The target was a DUF559 domain-containing protein from Gimesia.

Target sequence: MGLKKAKKKPDLESVFLKIWREVTGLPPPEREVQFHPTRKWRLDFAWLKQRVAVEIQGGTFLKGKTGHSSGVGIQRDCEKGNAATMLGWRVLHFTTQDLRKQPVQCCEQVIDLLNWRFKT

Starting antibody Fv, with the heavy chain (HC) and light chain (LC) each numbered sequentially: VH: QVQLVQSGAEVKKPGSSVKVSCKASGGSLKKNAISWVRQAPGQGLEWMGGIFPAIGYTNYAQKFQGRVTITADESTSTAYMELSSLRSEDTAVYYCAREILRVDPGTGRLSFGLEIWGQGTTVTVSS VL: QSALTQPASVSASPGQSITISCTGTSSDIGRYDYVSWYQQHPGKAPKLLIFDVSRRPSGVSHRFSGSKSGNTASLTISGLQAEDEADYYCASKVPDYRKVFGTGTKVTVL

In silico complex, binder last:
């Protein structure tokens, strides 16, 4: 096995939840939230009241440059993203690199969205 | 009540390195970020970088990127700042400071402030 | 990232009020509400007076207040006392979640 024990390689969603807990101390978001009335699309993490979401990009950048090589996959991602936006969601997308290199920044961006208001 | 106690004054030659320690007593470093700030004689405060010990994350001011290394040892509640390739202009008092919790638990909003400061460590770089 | 701009010095008589400005840009002071203010007496470490623009830590006198308008934050010291003679620094969050201090202001009580 090329991996150093499976327990030391948690999925990206578990990594985000750990970072969120340790950096913010806030309750975890809802997971796998269905946001569309007819399509089965799900948001990885969502704060329902604020309509804020986080998507963890699951493609791999560890070995090659291509996690997805087809235009069909890109088209589907765009359709989902546009639908979420049209339904009033503000969605942040984080990669493995974002979580590894900028974990505090990722959390702070979410908090900024959660507290976003028009200035008065 | 948390106090930050820093290591003693150092006299260094140009080209060498210095490592300053900052020990927390009466509390934990784990939940708060630790910043390092320096002040050259007669000059203002300059943020060097910081560490978030709970996740091992460090961030440095662009000016010091490549010369500064900030670490923490959770078991001893001690943070460290190492500055390499010292020059005469690195002569300064070096402070550690504990940041206010990143997120205010009462409001859920981001906060920023350096709430508790160490006594400072004078580093003199001379030939 | 340039330091935030403060006046080099401000002076007033006991009992008067003074205001110290801290000017940044639309990328820092104008973008974030994470301005803090510090008092430093000679030979001493800085002390936090104000954080998050206008909040006072426990134990800091109500004579110190903070505000922000546009790209400029302000610290006001009312009822100036001799022990207020010190250096004062602002600090702000900046892009890339870094921090920057102001240039510092020496307050003299006449």
């Amino acid at each position: 096995m090329g991996l150093k024990k499976a327990k030391k390689k948690p999925d990206l969603e578990s990594v985000f939840l750990k970072i969120w807990r340790e950096v913010t101390g806030l309750p975890p978001p809802e997971r796998e939230v269905q946001f569309h009335p007819t399509r089965k699309w799900r948001l990885d993490f969502a704060w329902l009241k604020q309509r804020v979401a986080v998507e963890i990009q699951g493609g791999t950048f560890l070995k090659g440059k291509t996690g997805h090589s087809s235009g069909v996959g890109i088209q589907r991602d765009c359709e989902k993203g546009n639908a979420a936006t049209m339904l009033g969601w503000r969605v942040l997308h984080f990669t493995t690199q974002d979580l590894r290199k900028q974990p505090v920044q990722c959390c702070e961006q979410v908090i900024d969205l959660l507290n976003w208001r028009f200035k008065t | 009540q948390v106090q930050l106690v820093q290591s003693g004054a150092e006299v260094k030659k140009p080209g060498s390195s210095v490592k300053v320690s900052c020990k927390a007593s009466g509390g934990s470093l784990k939940k708060n970020a630790i910043s390092w700030v320096r002040q050259a004689p007669g000059q203002g405060l300059e943020w060097m970088g910081g560490i978030f010990p709970a996740i091992g994350y460090t961030n440095y001011a662009q000016k010091f990127q490549g010369r500064v290394t900030i670490t923490a040892d959770e078991s001893t509640s001690t943070a460290y700042m190492e500055l390499s390739s010292l020059r005469s202009e690195d002569t300064a008092v070096y402070y550690c400071a504990r940041e206010i919790l990143r997120v205010d638990p009462g409001t859920g909003r981001l906060s920023f402030g350096l709430e508790i400061w160490g006594q400072g460590t004078t580093v003199t770089v001379s030939s | 990232q340039s330091a935030l701009t403060q006046p080099a010095s401000v002076s007033a008589s006991p009992g008067q009020s003074i205001t110290i400005s801290c000017t940044g840009t639309s990328s820092d002071i104008g973008r974030y509400d994470y301005v803090s203010w510090y008092q430093q007496h000679p030979g001493k470490a800085p002390k936090l007076l104000i954080f998050d623009v206008s909040r006072r830590p426990s134990g800091v006198s109500h004579r110190f207040s903070g505000s922000k308008s546009g790209n400029t934050a302000s610290l006001t010291i009312s009822g100036l006392q001799a022990e207020d003679e010190a250096d004062y620094y602002c600090a702000s969050k900046v892009p890339d979640y870094r921090k920057v201090f102001g240039t510092g202001t020496k307050v003299t009580v006449l």

All structures and changes in binding described here were predicted by computation rather than measured.

Round 1 paired HC K31R with HC L110F and was computed to be unfavorable. HC K31, in CDR-H1, had made no consistent contact with the target. Arginine there formed a salt bridge with target E22, but also brought its positive charge close to target R21. In CDR-H3, HC L110 had rested against target E108 and I111, and phenylalanine kept both while reaching V23 and C107. Charge repulsion or the bulk of the ring may have outweighed the added contacts. The starting design remained the running best.

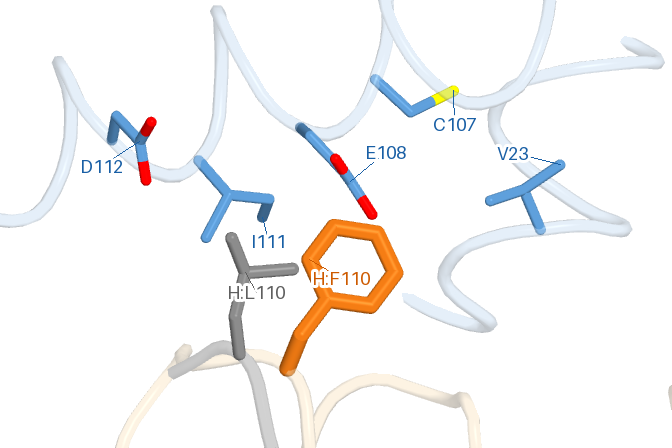
HC L110F beside target V23, C107, E108, I111 and D112, with the old side chain in gray, the new one in orange and target residues in blue. These views use one predicted model apiece and draw its polar contacts as dashes; only those that persist from model to model count as bonds in the text.

Round 2 combined HC F52A and LC Y97R, a pair computed to be strongly unfavorable. The ring of HC F52, in CDR-H2, had lain against target E22 and V23, while LC Y97, in CDR-L3, had only grazed target Q105 and E108. The variant could not be placed reliably on the target, so its contacts were unknown. Alanine plausibly gave up useful nonpolar packing, although the arginine could also have been responsible.

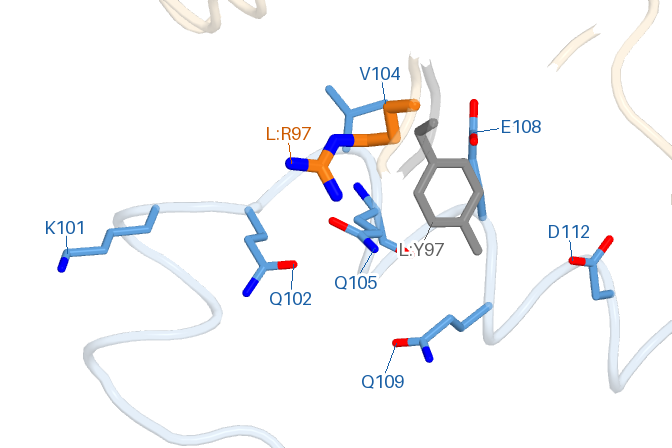
LC Y97R, laid onto the earlier design's pose, near target V104, Q105 and E108.

In round 3, HC G108S alone was computed to be unfavorable. The CDR-H3 glycine had made a backbone hydrogen bond to target N115, which serine kept while adding contact with target L114. However, the binder shifted. HC F52 lost target E22, HC L110 traded target E108 for T24, and LC D96 and LC Y97 gained backbone hydrogen bonds to target E108. The packing lost may have been worth more than the contacts gained.

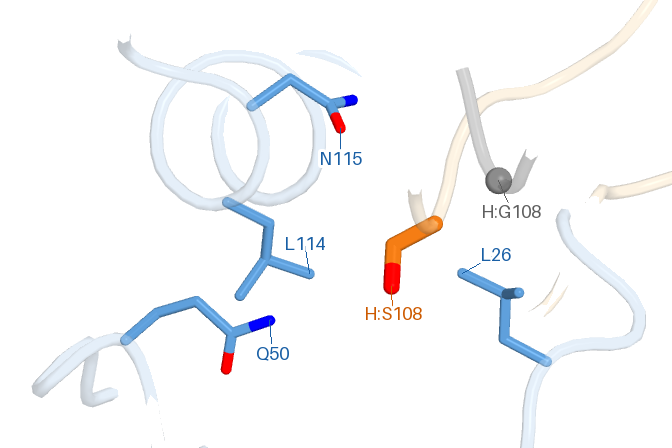
HC G108S with target L26, Q50, L114 and N115.

HC L110H and LC Y97R, made together in round 4, were computed to be highly unfavorable. No dependable pose emerged to show what replaced the leucine's packing or the tyrosine's light touch. A polar histidine would be expected to suit the hydrocarbon side chain of target I111 less well than leucine, but its effect could not be separated from that of the arginine.

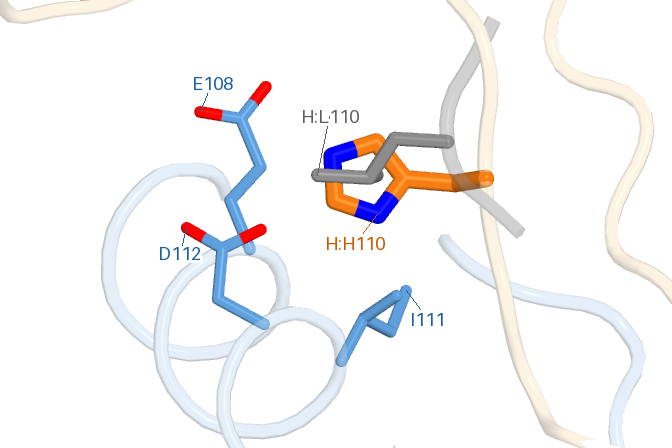
HC L110H with target E108, I111 and D112.

Round 5 tried HC R102Y with LC Y97R, and the result was computed to be strongly unfavorable. HC R102, in CDR-H3, had merely brushed target V23, and the variant's placement was uncertain, so contacts did not explain the size of the loss. All three pairs containing LC Y97R had fared badly, which cast suspicion on that edit without isolating it.

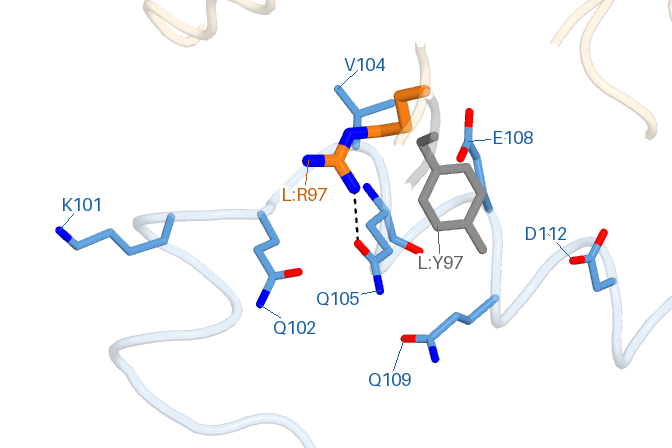
LC Y97R among target K101, Q102, V104, Q105, E108, Q109 and D112.

For round 6, the edits were HC I55V and HC R109T, together computed to be very unfavorable. HC I55, in CDR-H2, had packed against target E22 and P103, and HC R109, in CDR-H3, against target N115. Both replacements were shorter and may have failed to reach those partners, though there was no trustworthy pose to confirm this.

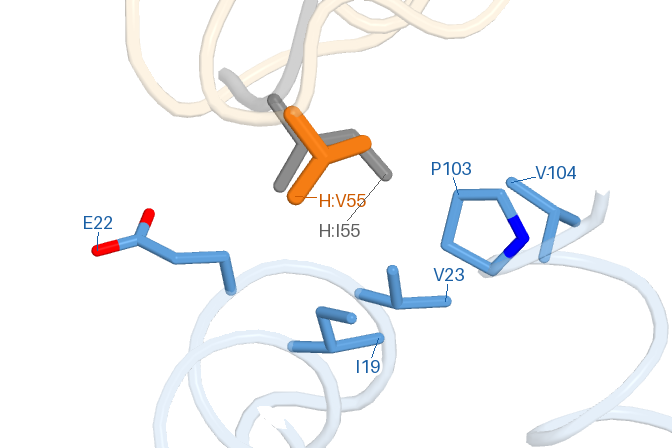
HC I55V with target I19, E22, V23, P103 and V104.

Round 7 tested HC L110Y by itself, and it was computed to be strongly unfavorable. Where leucine had sat against target E108 and I111, tyrosine left the binder without a well-defined position. A larger, rigid ring bearing a hydroxyl probably fitted poorly in a spot that accommodated a branched aliphatic side chain.

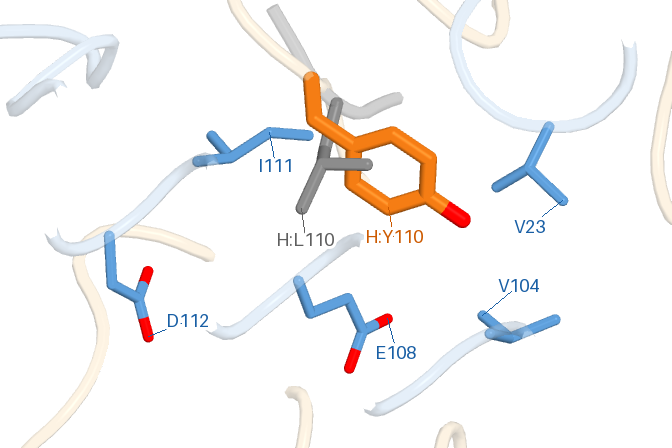
HC L110Y with target V23, V104, E108, I111 and D112.

In round 8, HC F52D with HC R102L was computed to be highly unfavorable, and the new contacts could not be established. Aspartate removed the ring that had covered target E22 and V23, and in the old pose would have put a negative charge near that glutamate. This seemed a likelier cause than losing the faint contact of HC R102 with target V23, but neither edit was tested alone.

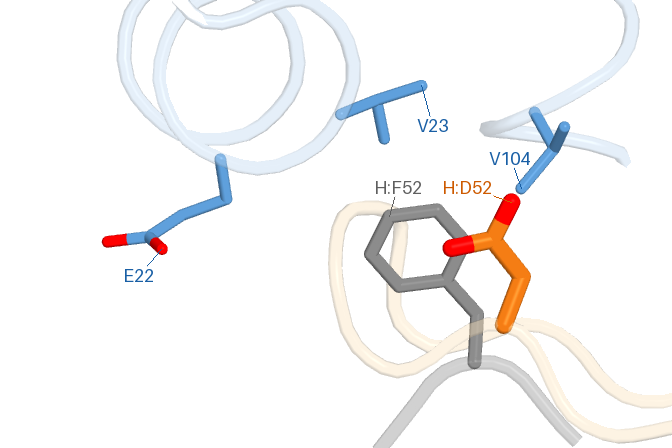
HC F52D, laid onto the earlier design's pose, with target E22, V23 and V104.

The single edit of round 9, HC L110K, was computed to be strongly unfavorable. Lysine might have seemed a natural partner for target E108, yet no reliable complex was predicted. Leucine had also touched target I111, so the position probably depended on nonpolar packing, and burying a charge there would have been costly.

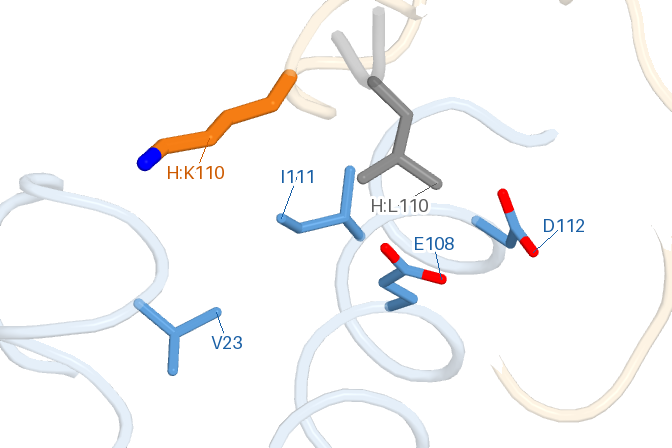
HC L110K, laid onto the earlier design's pose, with target V23, E108, I111 and D112.

Round 10 introduced HC G108V, which was computed to be unfavorable. Like serine, valine preserved the backbone hydrogen bond to target N115, touched target L114 and moved the binder. New contacts linked HC V103 to target G25, HC L110 to target T24 and LC D96 to target E108. Once more, HC F52 lost target E22 and HC L110 lost target E108. A polar and a nonpolar side chain had produced much the same shift, suggesting that the displacement was the problem.

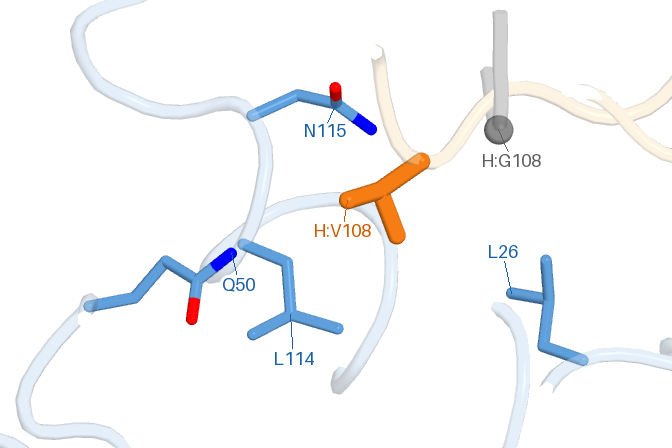
HC G108V with target L26, Q50, L114 and N115.

LC Y97F, in round 11, was computed to be unfavorable. Tyrosine had only skimmed the target, whereas phenylalanine packed against target V104, and both it and LC D96 made backbone hydrogen bonds to target E108. HC L110, however, lost its packing on that glutamate, a possible cost shared with rounds 3 and 10. The running best was still the starting design.

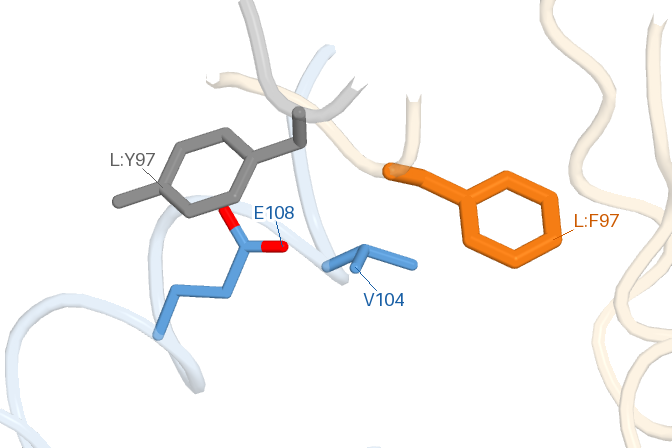
LC Y97F, with the old binder laid onto the new pose, beside target V104 and E108.

Round 12 joined HC G108R to LC Y34H, and the pair was computed to be favorable. Arginine retained the backbone hydrogen bond to target N115, without the shift seen for serine and valine. In CDR-L1, LC Y34 had hydrogen-bonded to target D112, while histidine only lightly touched target E108. Elsewhere, HC Y57 gained a hydrogen bond to the backbone of target K101. That bond, or added positive charge near an acidic helix, may have helped, but neither edit could be credited alone. Both were carried forward in the new running best.

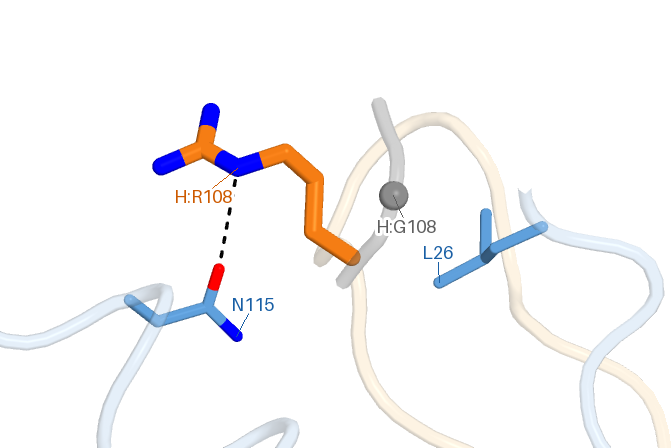
HC G108R with target L26 and N115.

Round 13 added LC Y97I, an edit computed to be favorable. In the running best, the tyrosine had come to rest on target V104, which isoleucine scarcely reached. The gains appeared next door, where LC P95 met target Q105 and LC D96 met target Q102 and P103. The smaller side chain may have let CDR-L3 settle closer to the target. This edit joined the running best.

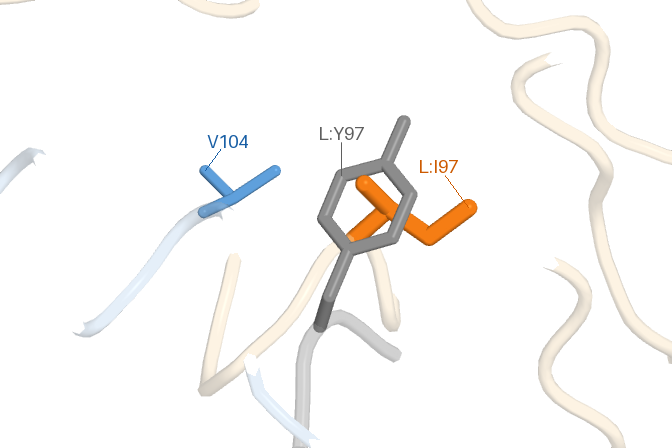
LC Y97I with target V104.

In round 14, HC A54Q and LC P95L were together computed to be about neutral. The CDR-H2 glutamine kept alanine's contact with target E22 and added a backbone hydrogen bond to target K18. Leucine kept proline's contact with target Q105 and reached Q102, but LC D96 lost target P103. The gains and the loss may have cancelled out, and neither edit was kept.

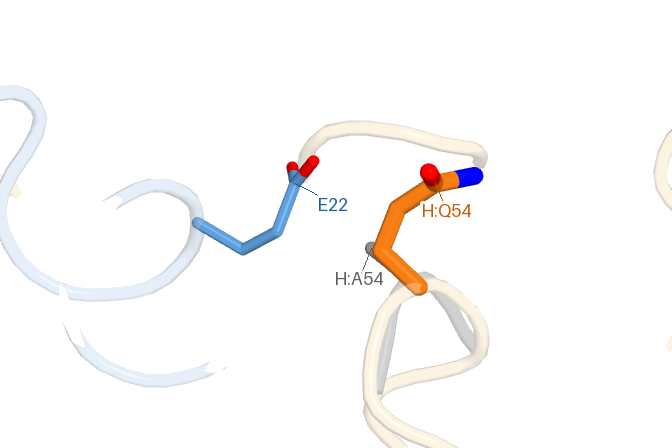
HC A54Q with target E22.

The overall best was the design from round 13, carrying HC G108R, LC Y34H and LC Y97I, a set computed to be strongly favorable relative to the start.

Final sequence: VH: QVQLVQSGAEVKKPGSSVKVSCKASGGSLKKNAISWVRQAPGQGLEWMGGIFPAIGYTNYAQKFQGRVTITADESTSTAYMELSSLRSEDTAVYYCAREILRVDPGTRRLSFGLEIWGQGTTVTVSS VL: QSALTQPASVSASPGQSITISCTGTSSDIGRYDHVSWYQQHPGKAPKLLIFDVSRRPSGVSHRFSGSKSGNTASLTISGLQAEDEADYYCASKVPDIRKVFGTGTKVTVL

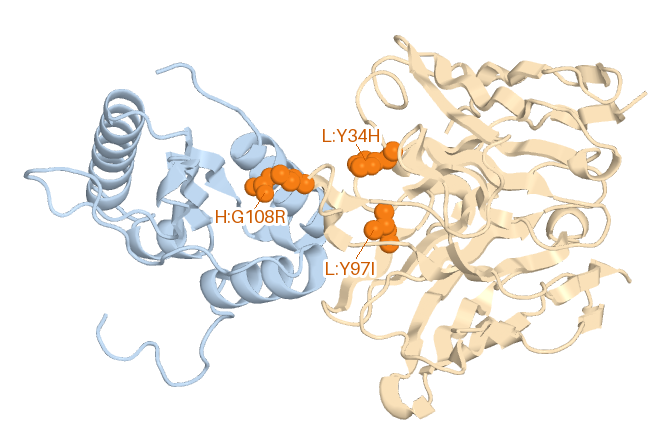
The whole final complex, with the target in pale blue, the binder in pale orange and the side chains that differ from the start as orange spheres.

Against this largely helical site, the predictions favored nonpolar packing supported by polar contacts. In the confidently modelled final complex, HC F52, A54 and I55 together covered target I19, E22, V23 and P103, and HC Y57 bonded to the backbone of target K101. HC V103 lay on target T24 and L26, while HC L110 and F112 spanned target V23, V104, E108 and I111. The target's acidic residues found polar partners: E108 formed a salt bridge with LC K93 and, in this model, a hydrogen bond with LC H34, and D112 formed a salt bridge with HC R109. LC D96 hydrogen-bonded to the backbone of target V104 and Q105.

The predictions thus favored leucine at HC 110 over aromatic or charged replacements and, on the evidence of paired edits only, keeping large hydrophobic residues at HC 52 and 55. They favored arginine at HC 108 together with histidine at LC 34, and isoleucine over an aromatic ring at LC 97. They argued against serine or valine at HC 108, probably against arginine at LC 97, and against edits that gained new contacts while pulling HC L110 off target E108.